The target was an acyl-CoA thioesterase from Eubacteriales.

Target sequence: MRKYETEIRVIYADTDAMGIVYHTNYIKWFEAGRNEYLRQIGYPYSRLEEEGVWLPVAAVNCEYKAPARYDDILLIQTGVAEMKAATVIIKYEIYNKETGELLVTGNSKHAITDPQLKPIRLKKVNPDLFERIMSDI

Starting nanobody binder, numbered sequentially along its chain: EVQLVESGGGLVQAGGSLRLSCVASGIVIEDRELAWYRQPPGNERDWVATIAESMHFYADSVKGRFTVSRDNAKNTLYLQMNSLEPEDTATYYCWDEDENIWGQGTLVTVSS

Predicted starting complex, target first:
């Protein structure tokens, strides 16, 4: 599985009063990693939408290993773990850049649909995107 | 060999309910992406519902009335149809996207 990397610097808005990252922000950062993954493979979300492909989120799972703090630099590694006919499973790992410590792991499950939320077979409707994703698994 | 066999169709009065079954063999339906389609008399097949992972999707015409589900122990996909209307009259098919395989269909007739 090829992984794509994004950096985020933790700001006070991401933290509680003690400067510890509030846990819901990791899900937001999964989304940032997912968006950057799509951009780096040549299919930013805007292109997907223009080509009639939507990726609604069905589930997000998150496991918190260690805290992150204000001003930490986080490395978000994102990759596709599994591609089914009309669903995709994306895996995330978040590290502290300076220490190398694994902070968070998780995944998200997405339907592959048209704009009316009807499931579509990506291999059939966008074979270039399908093959591009499959080359990295 | 992969096969899908629908059953549970029949004649029902408007406002009534039916439960369709689609029994799979040659595959394990757990985590597969499966759908119901229907073909009204003299018309093309229309999408009805899809089950994929924990997600359930419905055509606008059946939202709130139909429920798709599966029983992994029985290797069976279900379509619960409530508040049936005459326009729901069709042959209903189950479909396995991964194998691109259709069942034989089961006829549902809704009388006014």
């Amino acid at each position: 599985m090829r992984k794509y990397e994004t950096e985020i610097r933790v700001i006070y808005a991401d933290t509680d009063a003690m400067g510890i990252v509030y846990h819901t922000n990791y899900i937001k950062w999964f989304e940032a990693g997912r968006n950057e993954y799509l951009r780096q493979i040549g299919y930013p979300y805007s292109r997907l939408e223009e080509e009639g492909v939507w990726l609604p989120v069905a589930a997000v799972n998150c496991e918190y290993k260690a805290p992150a703090r204000y001003d930490d630099i986080l490395l978000i590694q994102t990759g596709v773990a599994e591609m089914k006919a009309a669903t995709v499973i994306i895996k995330y790992e978040i590290y502290n850049k300076e220490t190398g410590e694994l902070l968070v792991t998780g995944n998200s499950k997405h339907a592959i649909t048209d704009p009316q939320l009807k499931p579509i077979r990506l291999k059939k409707v966008n074979p270039d995107l399908f093959e591009r994703i499959m080359s990295d698994i | 060999e992969v096969q899908l066999v629908e059953s549970g169709g029949g004649l029902v009065q408007a406002g009534g309910s039916l439960r369709l079954s689609c029994v799979a063999s040659g595959i394990v339906i757990e985590d597969r992406e499966l759908a119901w389609y229907r073909q009204p008399p003299g018309n093309e097949r229309d999408w009805v519902a899809t089950i994929a992972e924990s997600m359930h999707f419905y055509a606008d015409s059946v939202k709130g009335r139909f429920t798709v589900s599966r029983d992994n122990a029985k290797n069976t996909l279900y379509l619960q149809m409530n508040s049936l209307e005459p326009e729901d009259t069709a042959t209903y098919y189950c479909w396995d996207e991964d194998e691109n395989i259709w069942g034989q269909g089961t006829l549902v007739t809704v009388s006014s």

All structures and effects on binding described here were computed predictions, plausible but not measured.

The first step examined E53I and M55L in the binder's CDR2 loop, and predicted binding was diminished. E53 had formed salt bridges with target K84 and K109, while M55 had rested against target A58, H110 and A111. The variant could not be placed reliably, so the lost charge was only a possible cause.

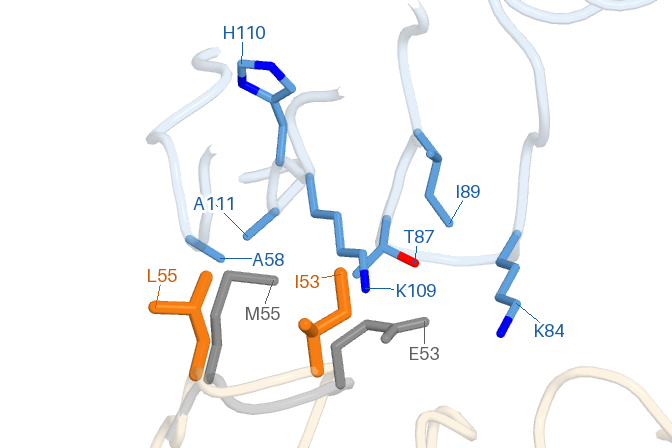
E53I and M55L near target A58, K84, K109 and A111, with old side chains gray, new ones orange and target residues blue. Only one of the repeated predictions is pictured each time, with dashes for its possible hydrogen bonds; some don't hold up in repeat predictions, and the text doesn't count them.

The D31I, F57W variant was expected to bind more weakly than the starting design. D31 in CDR1 had only grazed target K84, whereas F57 in CDR2 had lain against target A111 and P119. Tryptophan may have been too bulky there, but no dependable complex emerged to show it.

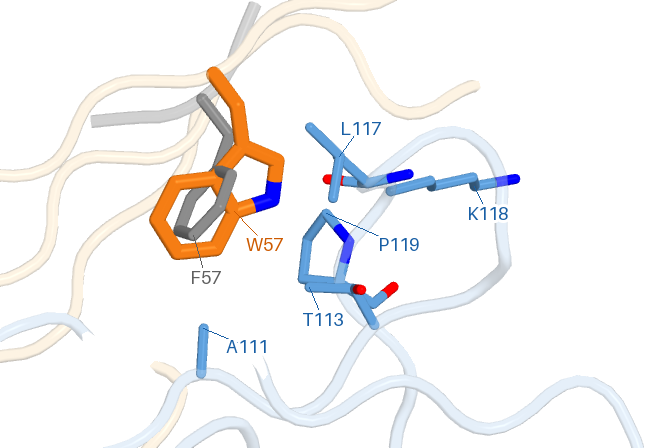
F57W near target A111, L117 and P119.

Adding E33R, E97Y and D98N to the starting binder made modelled binding weaker. E33 in CDR1 had hydrogen-bonded to the target's A85–T87 backbone. In CDR3, E97 had paired with target R121, and D98 had brushed target A85. Removing three carboxylates plausibly cost polar contacts, although the variant's placement was uncertain.

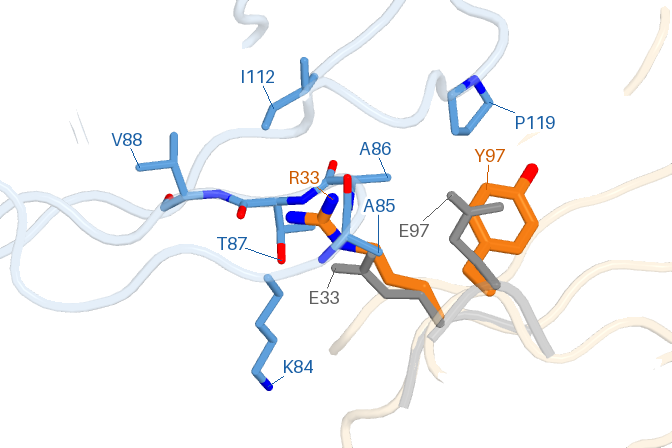
E33R and E97Y laid onto the earlier pose, near target A85, A86 and T87.

As a variant of the starting design, A52Y with N100D was predicted to be a far stronger binder, and it became the best design so far. In CDR2, alanine had scarcely reached target T87, whereas tyrosine spread across the target's strand residues A58, T87, K109, H110 and A111. In CDR3, D100 turned a glancing contact with target R121 into a salt bridge. The binder also shifted, bringing its framework W47 against target L117 and drawing its E33 away from target A85 and A86. Either substitution could have driven the gain.

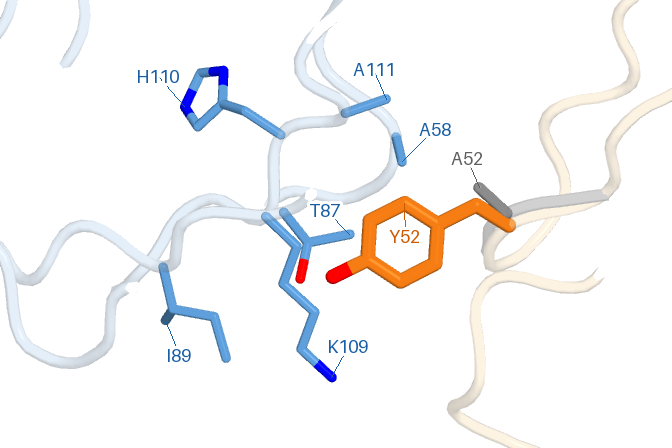
A52Y near target A58, T87 and K109–A111, with the old binder laid onto the new pose.

Y52F, S54N and F57L together seemed to leave predicted affinity about intact and were not retained. F52 preserved the tyrosine's contacts except target A111, suggesting that the ring mattered more than the hydroxyl. L57 kept target L117 but lost target P56, and N54 found no lasting partner.

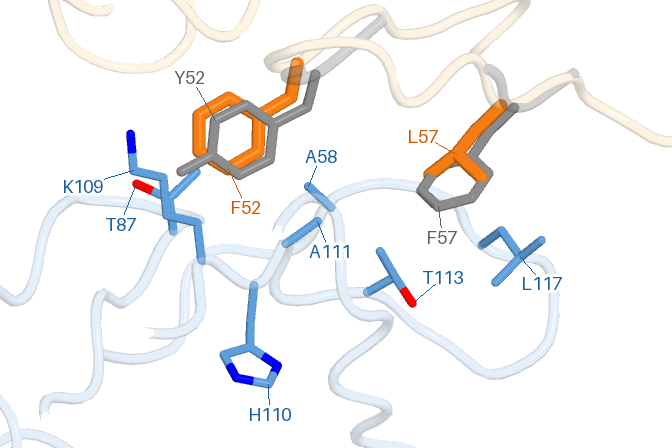
Y52F and F57L near target A58, T87, K109 and L117.

The next step examined E33L alone. Computed binding was greatly enhanced, and the substitution was carried forward. Both side chains lay against target T87, but the glutamate had lost its original hydrogen bonds, so leucine probably spared the cost of burying an unpaired charge. Nearby, binder W95 met target P119, and binder E97 gained hydrogen bonds to target T87 and the A86 backbone.

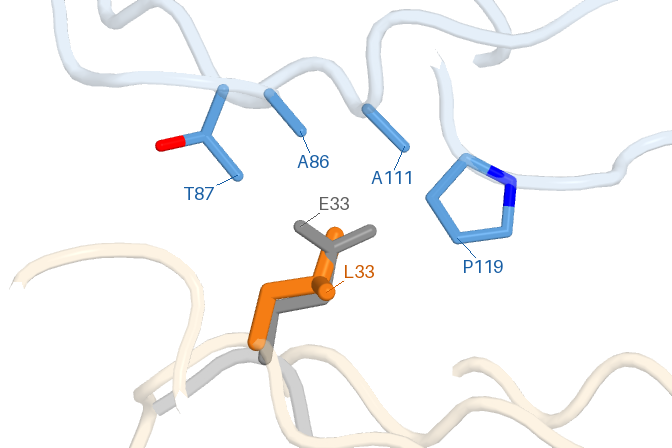
E33L near target A86, T87 and A111.

The L33Y, Y52V, D100S variant was expected to bind far more weakly than the best design so far. In a shifted pose, Y33 hydrogen-bonded to the backbone of target P119 and I120. However, V52 touched only target A86, and S100 gave up the salt bridge to target R121. The new bonds apparently could not repay these losses.

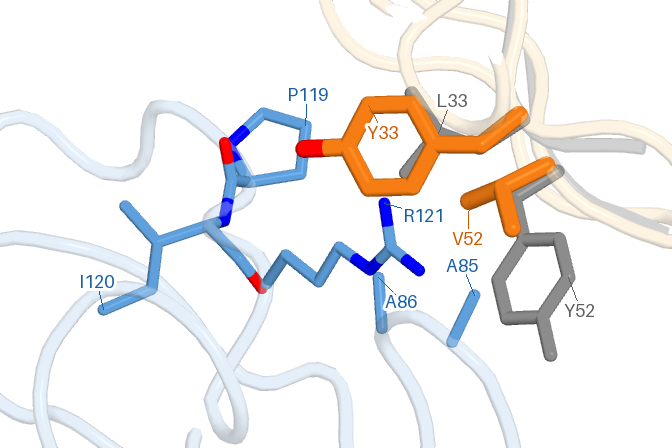
L33Y and Y52V near target A86, P119 and I120, with the old binder laid onto the new pose.

Adding Y52E, E53W and E97Q made predicted binding much weaker and left no reliable pose. The substitutions removed the ring covering the target's strands, the charge paired with target K109, and the carboxylate bonded to the target's A85–T87 segment. Their separate costs could not be resolved.

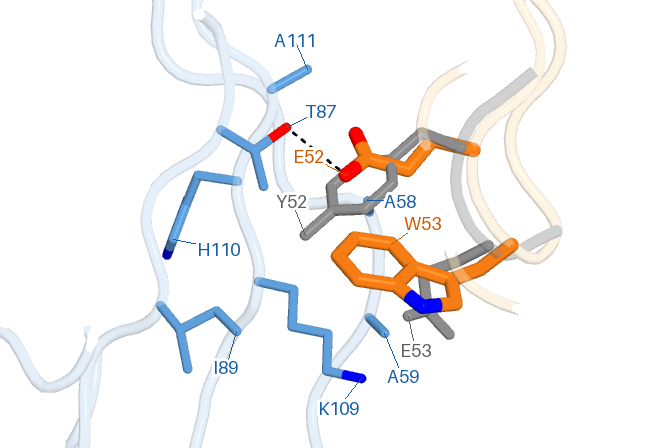
Y52E and E53W near target A58, A59, T87 and K109.

As a variant of the best design so far, M55W was modelled as a roughly equal binder and was not kept. Tryptophan touched target P56, A58 and A111 just as methionine had, suggesting that this site had room for bulk without rewarding it.

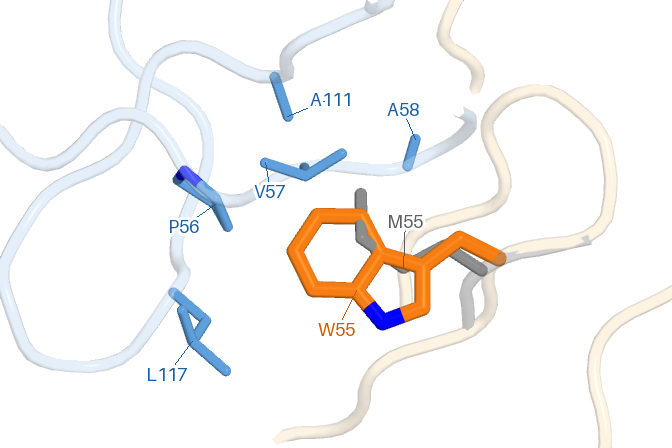
M55W near target P56, A58 and A111.

T50F with Y52Q, both in CDR2, appeared to diminish predicted affinity. T50 had only skimmed target P119, while F50 reached target A111, T113 and P119. Q52 hydrogen-bonded to target T87 and the A111 backbone, but lost target H110, and binder L33 parted from target T87. The added contacts may have been worth less than the packing they replaced.

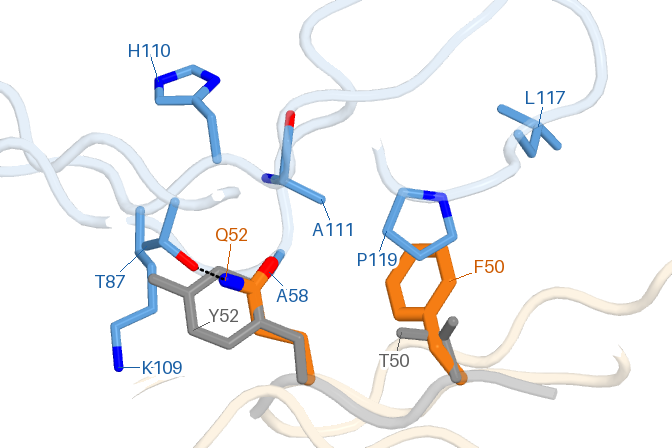
T50F and Y52Q near target T87, A111 and P119.

S54G, F57Y and E97D were examined next. Predicted binding was enhanced, and all three entered the best design so far. G54, like the serine, had no steady partner, and Y57 retained target P56 and L117. The shorter D97 kept the hydrogen bonds to target T87 and the A85 and A86 backbone, while binder W95 gained contact with both alanines. A closer fit around this target loop was plausible, though no substitution was tested alone.

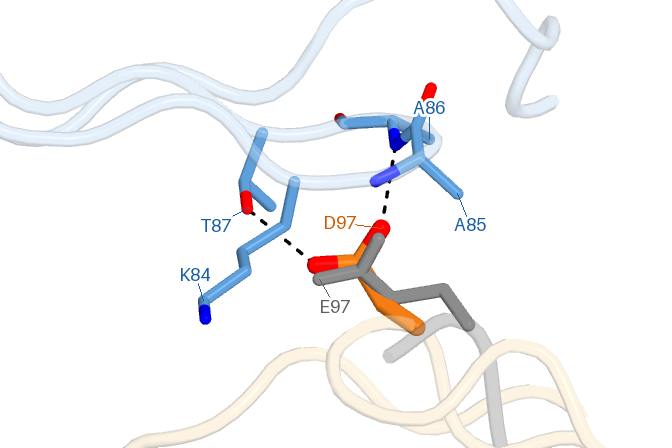
E97D near target K84, A85, A86 and T87.

Compared with that design, the Y52N, D97T variant was expected to bind far more weakly. N52 hardly reached the target strands that tyrosine had covered, and T97 touched target A86 without any of the aspartate's hydrogen bonds. Two likely anchors had thus loosened at once.

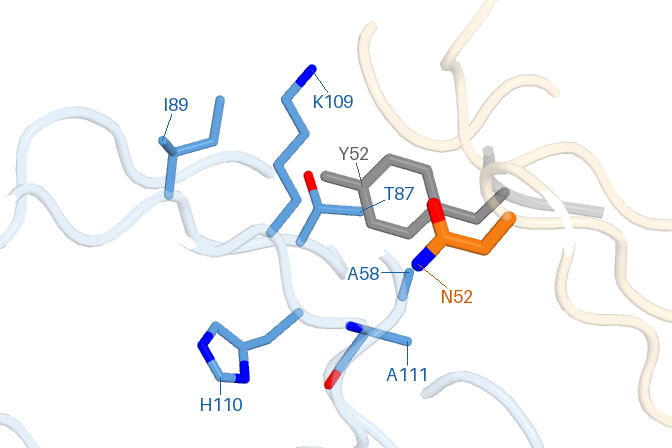
Y52N near target A58, H110 and A111.

Adding L33N, D98W and D100E made computed binding weaker. N33 exchanged nonpolar contact for hydrogen bonds to target T87 and the A86 backbone. W98 lay against target E82, K84 and I89 but sacrificed the salt bridge to K84, while E100 still paired with target R121. The lost ion pair or the cost of stripping water from asparagine could have been responsible.

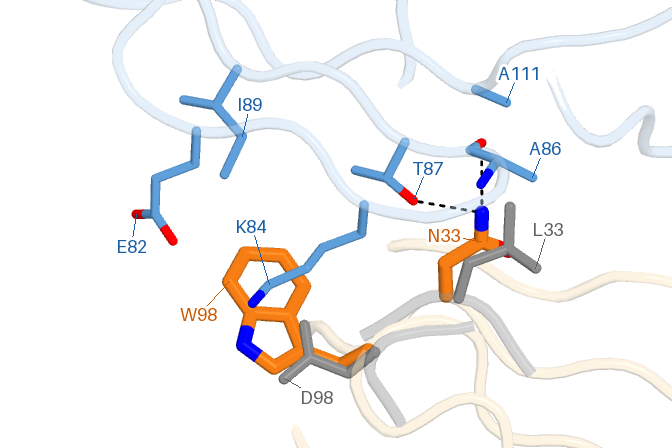
L33N and D98W near target E82, K84, A86 and T87.

As a variant of the best design so far, L33T with E53D was predicted to be a much weaker binder. T33 still touched target T87, and D53 still paired with target K109. The shorter acid no longer lay against target A58 and A59, however, and binder Y52 lost target K109 and H110. Preserving charge was apparently insufficient when the surrounding packing suffered.

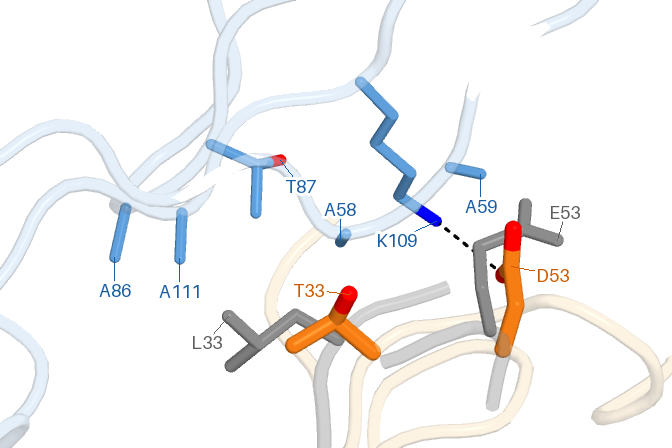
L33T and E53D near target A58, A59, T87 and K109.

D98Q seemed to leave modelled affinity essentially intact and was not adopted. Aspartate had formed a salt bridge with target K84 while sitting near the like charge of target E82. Glutamine hydrogen-bonded to that lysine instead, so lost attraction and relieved repulsion may have cancelled.

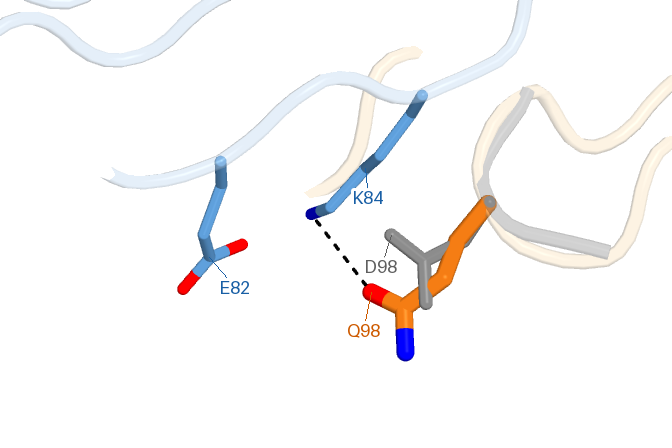
D98Q near target E82 and K84.

Y52R and D97Y were then examined, and predicted binding was sharply diminished. Of the tyrosine's partners, R52 retained only target A58, perhaps because its charge was ill suited to a site beside target K109. Y97 reached target P119 and made a main-chain hydrogen bond with target A86, but lacked the carboxylate's network.

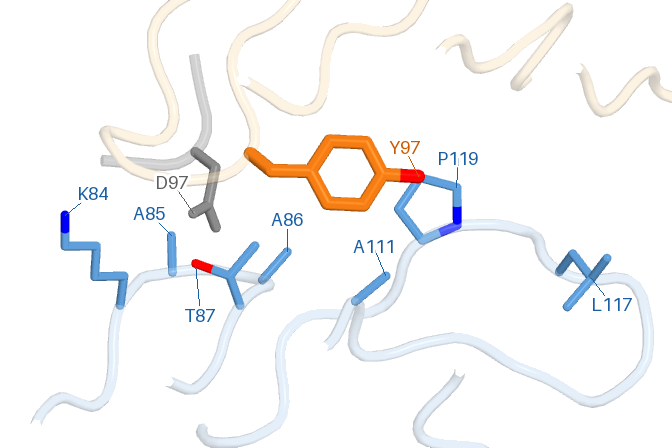
D97Y near target A85, A86, T87 and P119.

The E53G, W95F, D98E variant was expected to bind more weakly than the best design so far. Glycine relinquished target A58, A59 and K109. In CDR3, F95 only grazed target R121, where tryptophan had covered it along with target A85 and A86. E98 kept the salt bridge to target K84, making the other two substitutions the likelier causes.

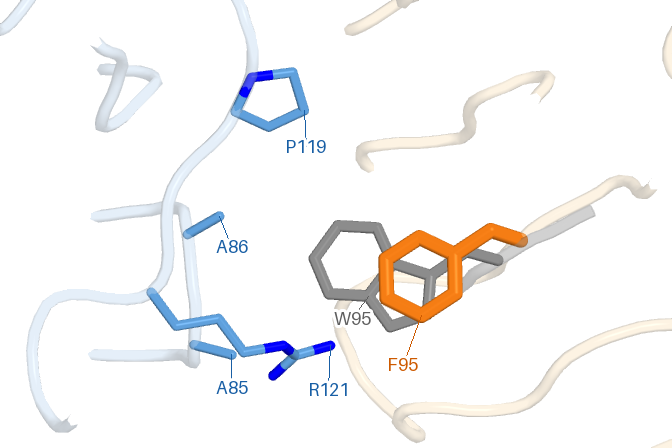
W95F near target A85, A86 and R121.

The best design overall carried E33L, A52Y, S54G, F57Y, E97D and N100D. Its interface was modelled with confidence, and it was predicted to bind far better than the starting nanobody.

Final sequence: EVQLVESGGGLVQAGGSLRLSCVASGIVIEDRLLAWYRQPPGNERDWVATIYEGMHYYADSVKGRFTVSRDNAKNTLYLQMNSLEPEDTATYYCWDDDEDIWGQGTLVTVSS

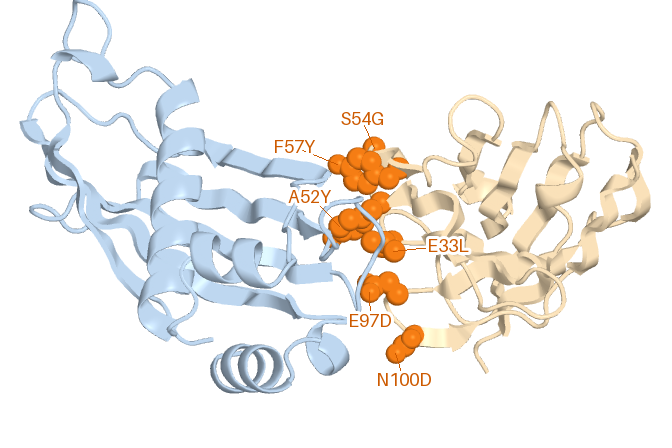
The whole final complex, with the target pale blue, the binder pale orange and side chains that differ from the start as orange spheres.

The predictions favored an aromatic ring at binder position 52, spanning target A58, T87 and K109–A111, and leucine at binder position 33 against target T87, the only gain traced to a single substitution. Around these they favored acidic binder side chains: glutamate at 53 for target K109, a carboxylate at 97 for the target's A85–T87 segment, and another at 100 for target R121. Binder W47 and W95 supplied packing against the target's loops, while binder positions 54, 55, 57 and 98 tolerated some variation. Although the evidence came from combined substitutions, the predictions argued against nonaromatic residues at binder position 52, polar or bulky replacements for its L33, shortening its E53 or W95, and removing its acid at 97.